# Fitting a nanobody to a DUF2513 protein

How does a binder cover a surface where acids, arginines and amides crowd together with few hydrophobic side chains? Each polar group it buries gives up water and needs a suitable partner in return. That is the problem this nanobody faces on a DUF2513 domain-containing protein from Gemella.

Target sequence: MKLNFDLIRELLLECESKSNDSKLSQSEIDVFIRNNDYSLEEVAYHIQRLLEAGFVKGKVEILNGLIVIYRISCITWDGHHFLDTIRSEKVWDTAKKVSKELGIRSLSAFFQIATTTASQMITNYL

Starting nanobody: DVQLQASGGGSVQAGGSLRLSCVASQNISSTNNLGWYRQVPGSQRERVALIKNGKLFYAGSVEGRFTISRDNAKNSIYLQMNNLKPEDSAVYYCRAIFSRIYWGQGTQVTVSS

Predicted complex (target, then binder):
Amino acid sequence: MKLNFDLIRELLLECESKSNDSKLSQSEIDVFIRNNDYSLEEVAYHIQRLLEAGFVKGKVEILNGLIVIYRISCITWDGHHFLDTIRSEKVWDTAKKVSKELGIRSLSAFFQIATTTASQMITNYL
Amino acid sequence: DVQLQASGGGSVQAGGSLRLSCVASQNISSTNNLGWYRQVPGSQRERVALIKNGKLFYAGSVEGRFTISRDNAKNSIYLQMNNLKPEDSAVYYCRAIFSRIYWGQGTQVTVSS
Repeated sequence: MKLNFDLIRELLLECESKSNDSKLSQSEIDVFIRNNDYSLEEVAYHIQRLLEAGFVKGKVEILNGLIVIYRISCITWDGHHFLDTIRSEKVWDTAKKVSKELGIRSLSAFFQIATTTASQMITNYL
Repeated sequence: DVQLQASGGGSVQAGGSLRLSCVASQNISSTNNLGWYRQVPGSQRERVALIKNGKLFYAGSVEGRFTISRDNAKNSIYLQMNNLKPEDSAVYYCRAIFSRIYWGQGTQVTVSS
């Protein structure tokens, strides 16, 4: 399954919208899946990528091919920094376009592209 | 902060039509994620219609009857609701994703048989 950066951003924004320290319980993730037209398989895959990148704390557990545990307990410091970098639609759209053209498949590499894009826009603004 | 003002709700007989409007305080051309959701008391808010990256998504229960649209010049999001049924009765909320997720205050739709 390929990384969907829109789903990554949407998950982080959903966490941020919560009043309980950016937590998404299993039931809240089920609501997110239904309300944003995703599958549990897609969402669990992307939570695993967020965990590996160190952008969230939480758990995904798969037993005999069945997803049995999935939650986000918080956004980390690095996750907040990533979200703030990609919050601008201009930075976001540019980073997605460049990442697609370069075949980028990791959040860490995508974050580096987004950071460069944001820095270039600041330089041009000044 | 973005303000979303929903309007256009009301009471209508089954088979009737309503058009919901949602006016944003910020230029909506800057977002690729706009939607309408509905909630009945005691239930969770559910997706009705969504514009995401230029693609349209509908709940199965409303497909063919409801149409979501946007008018960037008027900073407005619309939901055209045709052939209304009593089970469509709910509070309807618009949502937009800019730098954050923003919700409108809701507008009541009541469909009588």

Numbering runs sequentially along each chain, not by an antibody scheme. All structures and binding changes here come from computation, not measurement.

The site is mostly helical. At the start, the binder's framework and CDR2 meet the target from R34 to the loop residues D37 and Y38, while CDR3 reaches target R9, L13, E16 and R87. Each mutant is built on the running best and compared with it.

## The three loops and their partners

Q: Is the S30R+S99W mutant predicted to bind the target worse?

A: No, about equally, so the running best stays. In CDR1, R30 rests against target E89, which serine only grazes. In CDR3, W99 keeps serine's packing and backbone hydrogen bond with target R87. A backbone bond needs no particular side chain, which may explain the tolerance.

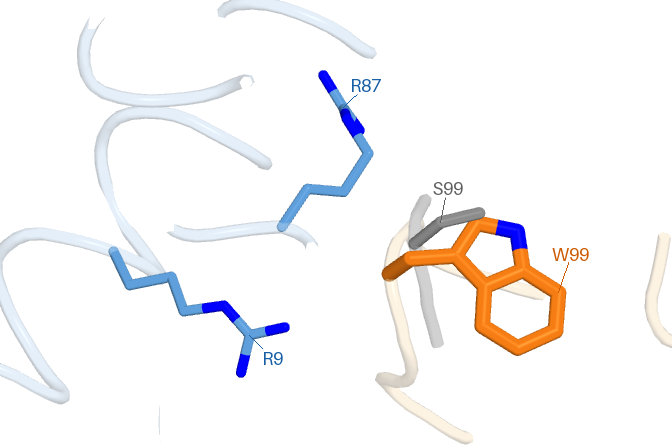
S99W beside target R9 and R87, with the old side chain gray, the new one orange and target residues blue. Dashes in these pictures mark polar contacts in a single prediction; some don't hold up in repeat predictions, and the text doesn't count them.

Q: Suppose K52R were present. Would the predicted binding be poorer?

A: No, better, and this becomes the running best. Both residues at this CDR2 position hydrogen-bond to the backbone of target N36. Lysine also bonds to target Y38, whereas arginine lies against it, and binder R47 gains packing on target D37. The flat guanidinium group probably suits an aromatic neighbour while preserving the charge.

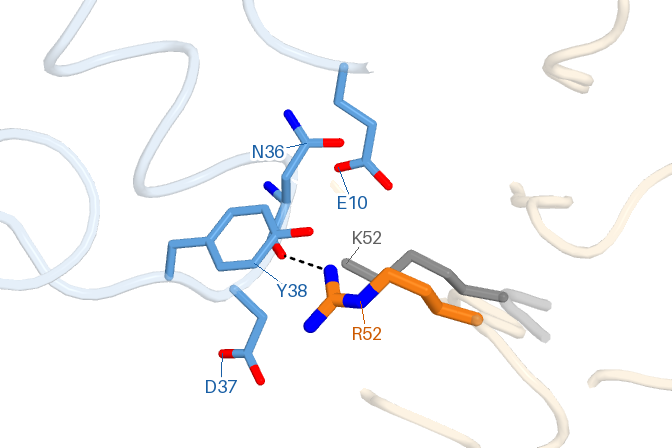
K52R with target E10, N36, D37 and Y38.

Q: Tell me plainly, does N33K+S99A help or harm predicted binding?

A: It harms it, and both replacements are dropped. In CDR1, K33 turns a hydrogen bond with target E10 into a salt bridge and also bonds to target N36. A99 holds target R87 and adds a backbone bond to target E89. These apparent gains do not explain the decline.

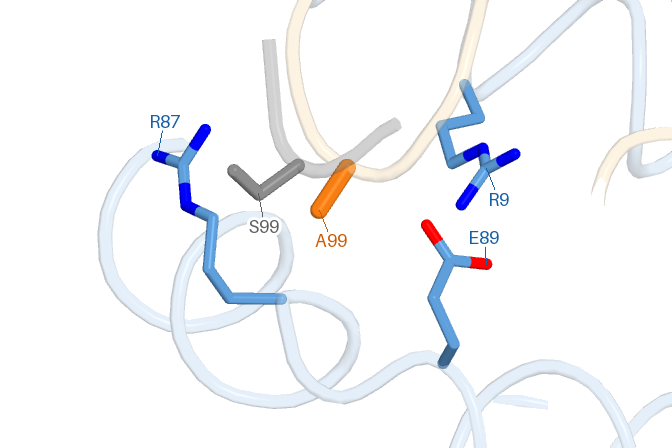
S99A with target R9, R87 and E89.

Q: So if I introduce S99K, does computed binding go down?

A: Yes, it drops, and serine stays. Lysine makes the same backbone bond and packing with target R87. The likely cost is a positive charge placed beside that arginine.

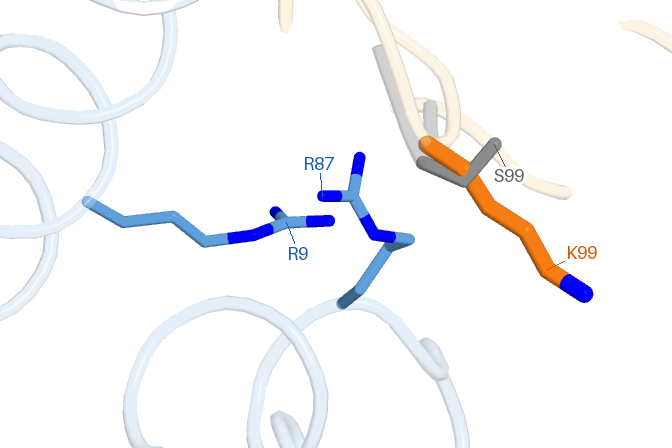
S99K with target R9 and R87.

Q: Should I expect F57M to boost binding?

A: No, expect little change, so phenylalanine is kept. Either CDR2 side chain leans on target D37, suggesting that this contact needs nonpolar bulk more than a ring.

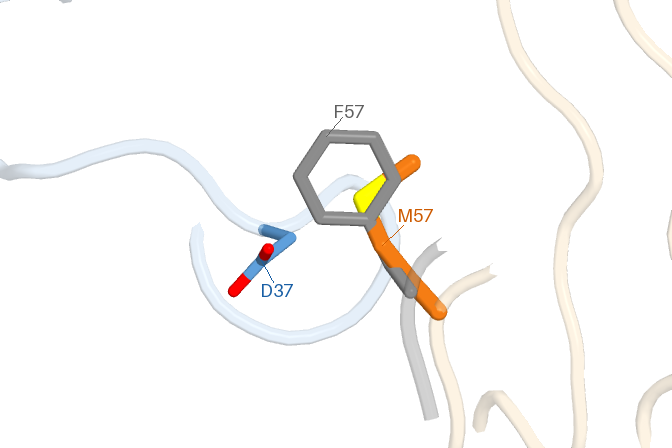
F57M with target D37.

## Around target R87 and the acidic helix

Q: Could you assess whether N32Y+R100Y makes a better or a worse binder in the model?

A: A better one, and the new running best. In CDR3, R100 forms a salt bridge with target E16 but sits close to the like charge of target R87. Y100 gives up the bridge and packs against R87, plausibly replacing repulsion with a favorable contact. In CDR1, position 32 shifts from brushing target D93 to brushing target E89. Binder S29 and T31 gain bonds to that glutamate, while binder F98 loses its backbone bond to target R9. Neither replacement can take sole credit.

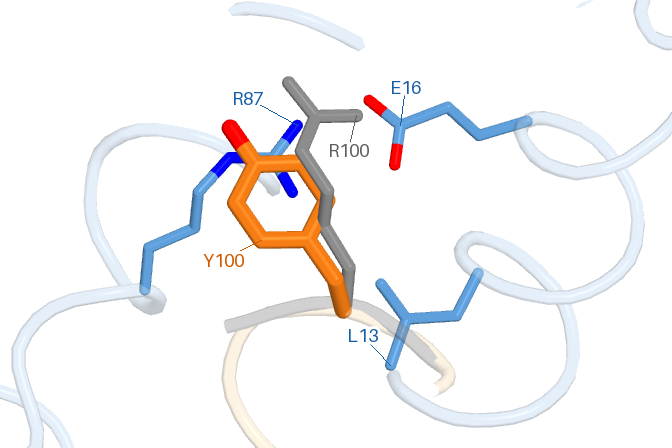
R100Y with target L13, E16 and R87.

Q: Is the N33Q+L50I+Y100T mutant predicted to bind worse?

A: Yes, far worse, and it is discarded. Q33 bonds to target N36 instead of target E10, and I50 in CDR2 packs on N36 as leucine does. T100 leaves target R87 and only skims target L13 and E16. Threonine is probably too short to stand in for the ring, though the other replacements may contribute.

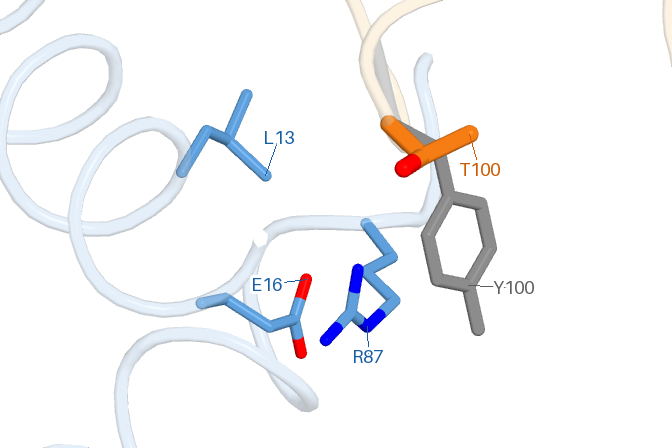
Y100T with target L13, E16 and R87.

Q: Suppose R52E+N53G were present. Would the model see a poorer binder?

A: Yes, a much poorer one, with no reliable placement, so neither is kept. In the running best, R52 bonds to target Y38 and the backbone of target N36 and D37, while N53 bonds to target D6. Glutamate cannot donate those hydrogen bonds and brings negative charge toward an acidic patch. Glycine removes the neighbouring amide as well.

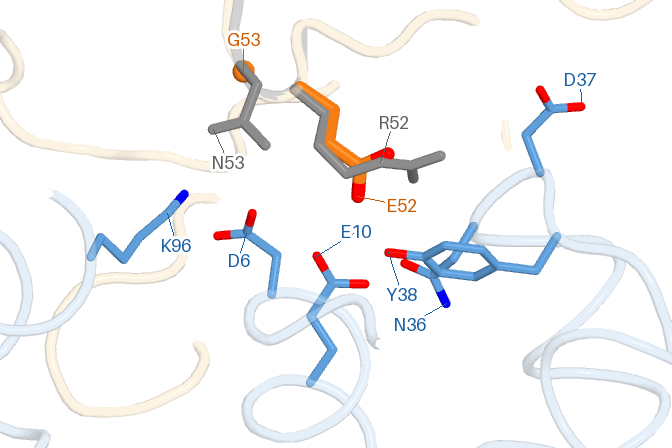
R52E+N53G laid onto the earlier design's pose, with target D6, E10, N36, D37 and Y38.

Q: Does T31V+N33R+N53D help or harm computed binding?

A: It harms it greatly, and the running best stands. T31 bonds to target R9 and E89 and rests on target W92; valine, lacking the hydroxyl, makes no lasting contact. R33 gains a salt bridge with target E10, but D53 faces target D6 with a like charge instead of a hydrogen bond. The blame cannot be divided.

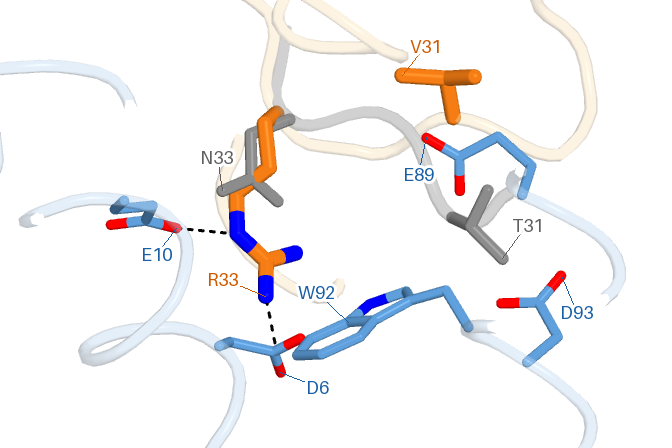
T31V+N33R with target D6, E10, E89, W92 and D93.

## The patch around target E89 and its neighbours

Q: If I introduce F98Y+S99L, does predicted binding go down?

A: Yes, steeply, so both are set aside. In CDR3, F98 nestles among target R9, S88, E89 and W92. Y98 bonds to R9 and E89 but packs only on E89, and L99 loses the backbone bond to target R87. Binder S29 and T31 also let go of E89. The larger pair may crowd this patch and displace CDR1.

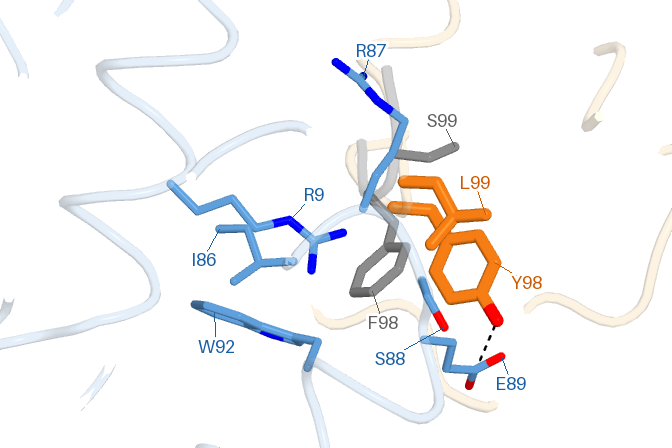
F98Y+S99L with target R9, R87, S88, E89 and W92.

Q: Should I expect T31K+N53F+F57H to boost binding?

A: No, expect a large decline; none is carried forward. K31 trades threonine's hold on target R9, E89 and W92 for a salt bridge to E89. F53 covers target D6 without bonding to it, and H57 swaps packing on target D37 for a hydrogen bond. The new polar links may not repay the lost fit.

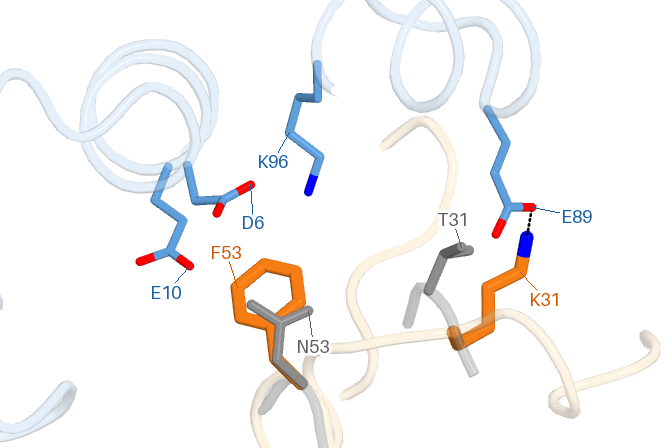
T31K+N53F with target D6, E10, E89 and K96, the old binder laid onto the new pose.

Q: Would you judge S29Y+R52Q+Y100R a better or a worse binder, as modelled?

A: A far worse one, and it is dropped. Y29 loses serine's bond to target E89. Q52 still touches target Y38 but makes none of arginine's hydrogen bonds, and R100 again puts a positive charge by target R87. Each is a plausible cost.

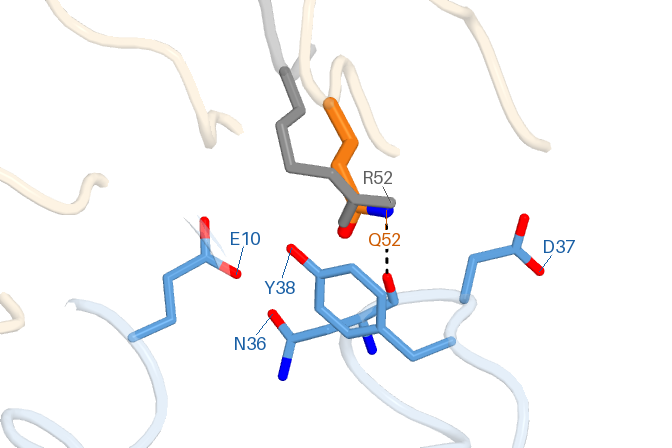
R52Q with target E10, N36, D37 and Y38.

## CDR3 and the CDR2 flank

Q: Is the S99Y+Y100I mutant expected to bind worse?

A: Yes, far worse, with no dependable docked structure, so the running best remains. Both original residues lie against target R87. Since tryptophan is tolerated at 99 in an earlier mutant, losing the ring at 100 seems the likelier cause, though it is not tested alone.

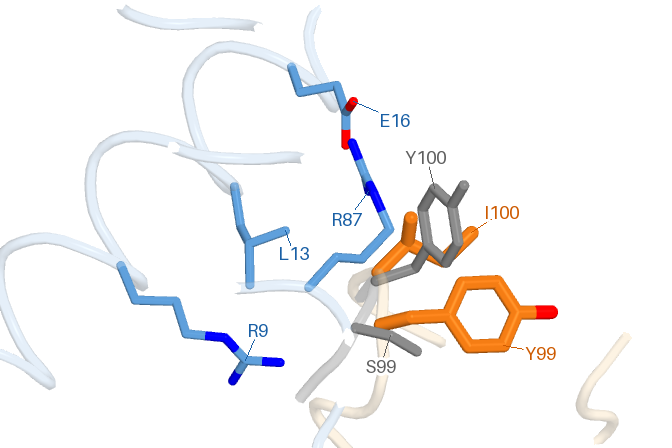
S99Y+Y100I with target R9, L13, E16 and R87.

Q: Suppose N53D+Y58P+F98R were present. Would predicted binding be poorer?

A: No, better, and all three enter the running best. D53 gives up the bond to target D6, and position 58 in CDR2 makes no stable contact before or after. R98 exchanges phenylalanine's broad packing for contact with target E89 and a backbone bond to target R9. Binder S99 gains bonds to target R87 and E89, and binder I97 meets target E10, although binder S29 and T31 release E89. Arginine near that glutamate may help seat CDR3, but no replacement is isolated. N53D also appears in a much weaker mutant, so its effect is unclear.

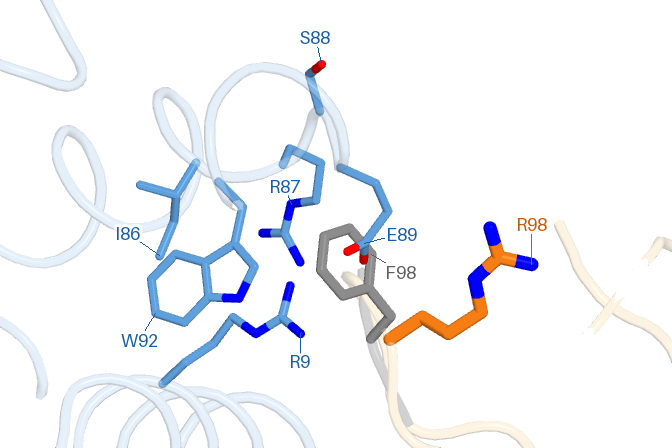
F98R with target R9, R87, S88, E89 and W92.

Q: Plainly, does R95K+S99G+Y100R help or harm binding in the model?

A: It harms it severely, leaving the pose uncertain, and is discarded. In CDR3, R95 normally bonds to target N36, and S99 and Y100 hold target R87. Lysine's shorter reach, glycine's flexibility and renewed repulsion from R87 could all contribute.

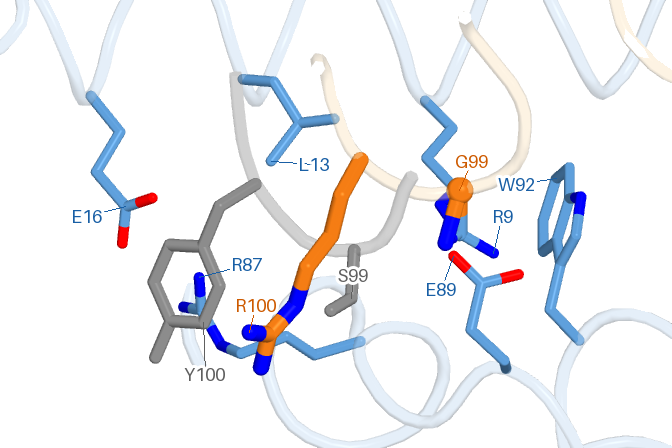
S99G+Y100R with target R9, L13, E16, R87 and E89.

Q: So with S99T+I101D, does computed binding go down?

A: Yes, sharply, and no trustworthy complex emerges, so neither stays. In CDR3, I101 packs on target L13, a hydrophobic partner poorly suited to aspartate. Threonine's branch might also disturb serine's bonds to target R87 and E89.

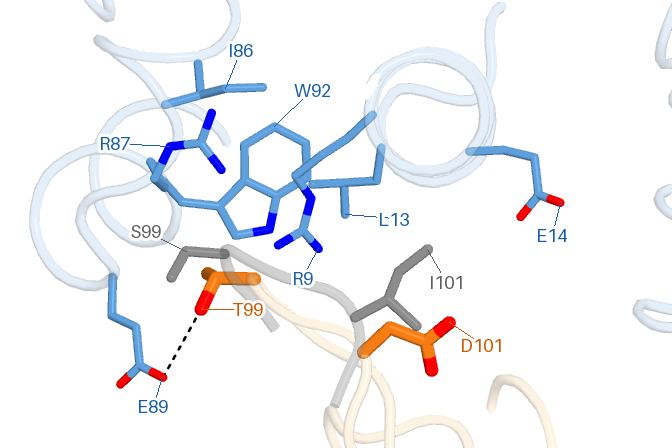
S99T+I101D with target L13, E14, R87 and E89.

Q: Should I expect R95S+R98F to boost binding?

A: No, expect a large decline, with no convincing pose; both arginines stay. Serine is probably too short to maintain the bond to target N36, and R98F removes the charge by target E89. Earlier designs dock with F98, so suspicion falls more on R95S.

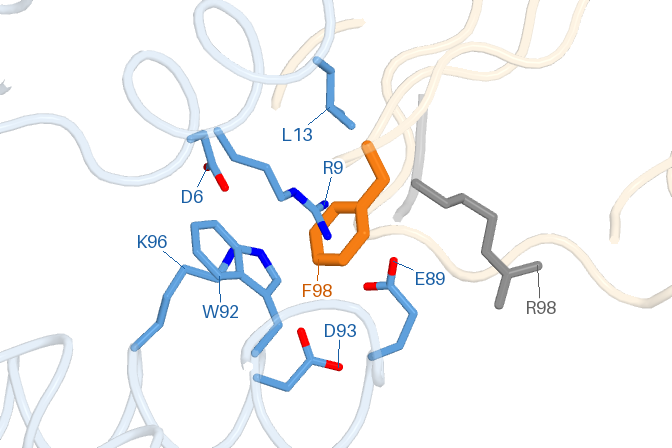
R98F laid onto the earlier design's pose, with target R9, L13, E89 and W92.

Q: Could you assess whether L50Q gives a better or a worse predicted binder?

A: A far worse one, so leucine stays. Glutamine replaces packing on target N36 with a hydrogen bond, while binder S99 loses its bond to the backbone of target R87. N36 already has polar partners in binder R52 and R95, so nonpolar cover probably serves it better than another amide.

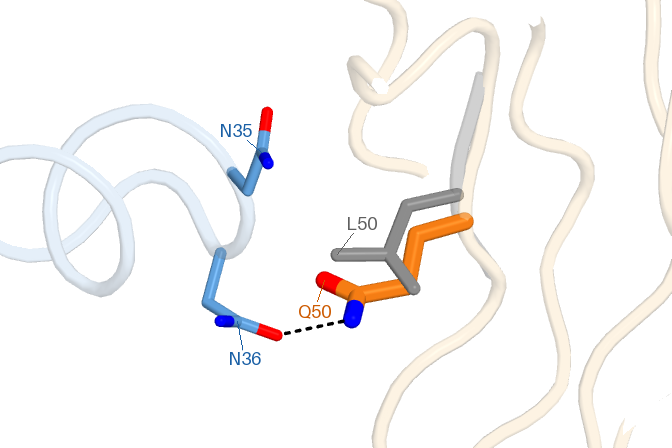
L50Q with target N35 and N36.

## What the target wants

The overall best carries N32Y+K52R+N53D+Y58P+F98R+R100Y. It is predicted to bind far better than the start, with a confidently modelled interface.

Final nanobody: DVQLQASGGGSVQAGGSLRLSCVASQNISSTYNLGWYRQVPGSQRERVALIRDGKLFPAGSVEGRFTISRDNAKNSIYLQMNNLKPEDSAVYYCRAIRSYIYWGQGTQVTVSS

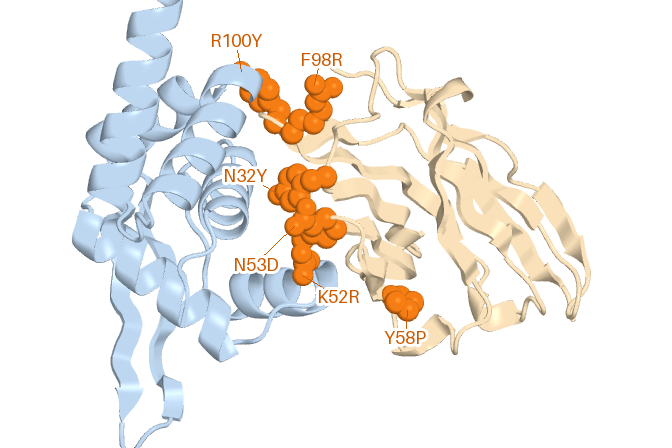
The final complex, with the target pale blue, the binder pale orange and side chains that differ from the start as orange spheres.

Around target R34 to Y38, the predictions favor arginine at binder 52 and leucine at 50, the two choices best supported by single replacements. Binder R95 bonds to target N36, phenylalanine or methionine at 57 covers target D37, and the untested framework residues Y37, R45 and R47 grip target N35.

Elsewhere the evidence comes mostly from combined replacements. The predictions favor tyrosine at binder 100 and serine at 99 against target R87, arginine at 98 by target E89, and hydrophobic I101 on target L13. In the final model, binder Y32 packs on target D6 and E10 and joins binder N33 in bonding to E10.

They disfavor positive charge at binder 99 or 100, glutamine at 50, acids at 52 or 101, and shortening R95. An added salt bridge or hydrogen bond is no guarantee of better predicted binding, especially when it costs existing packing.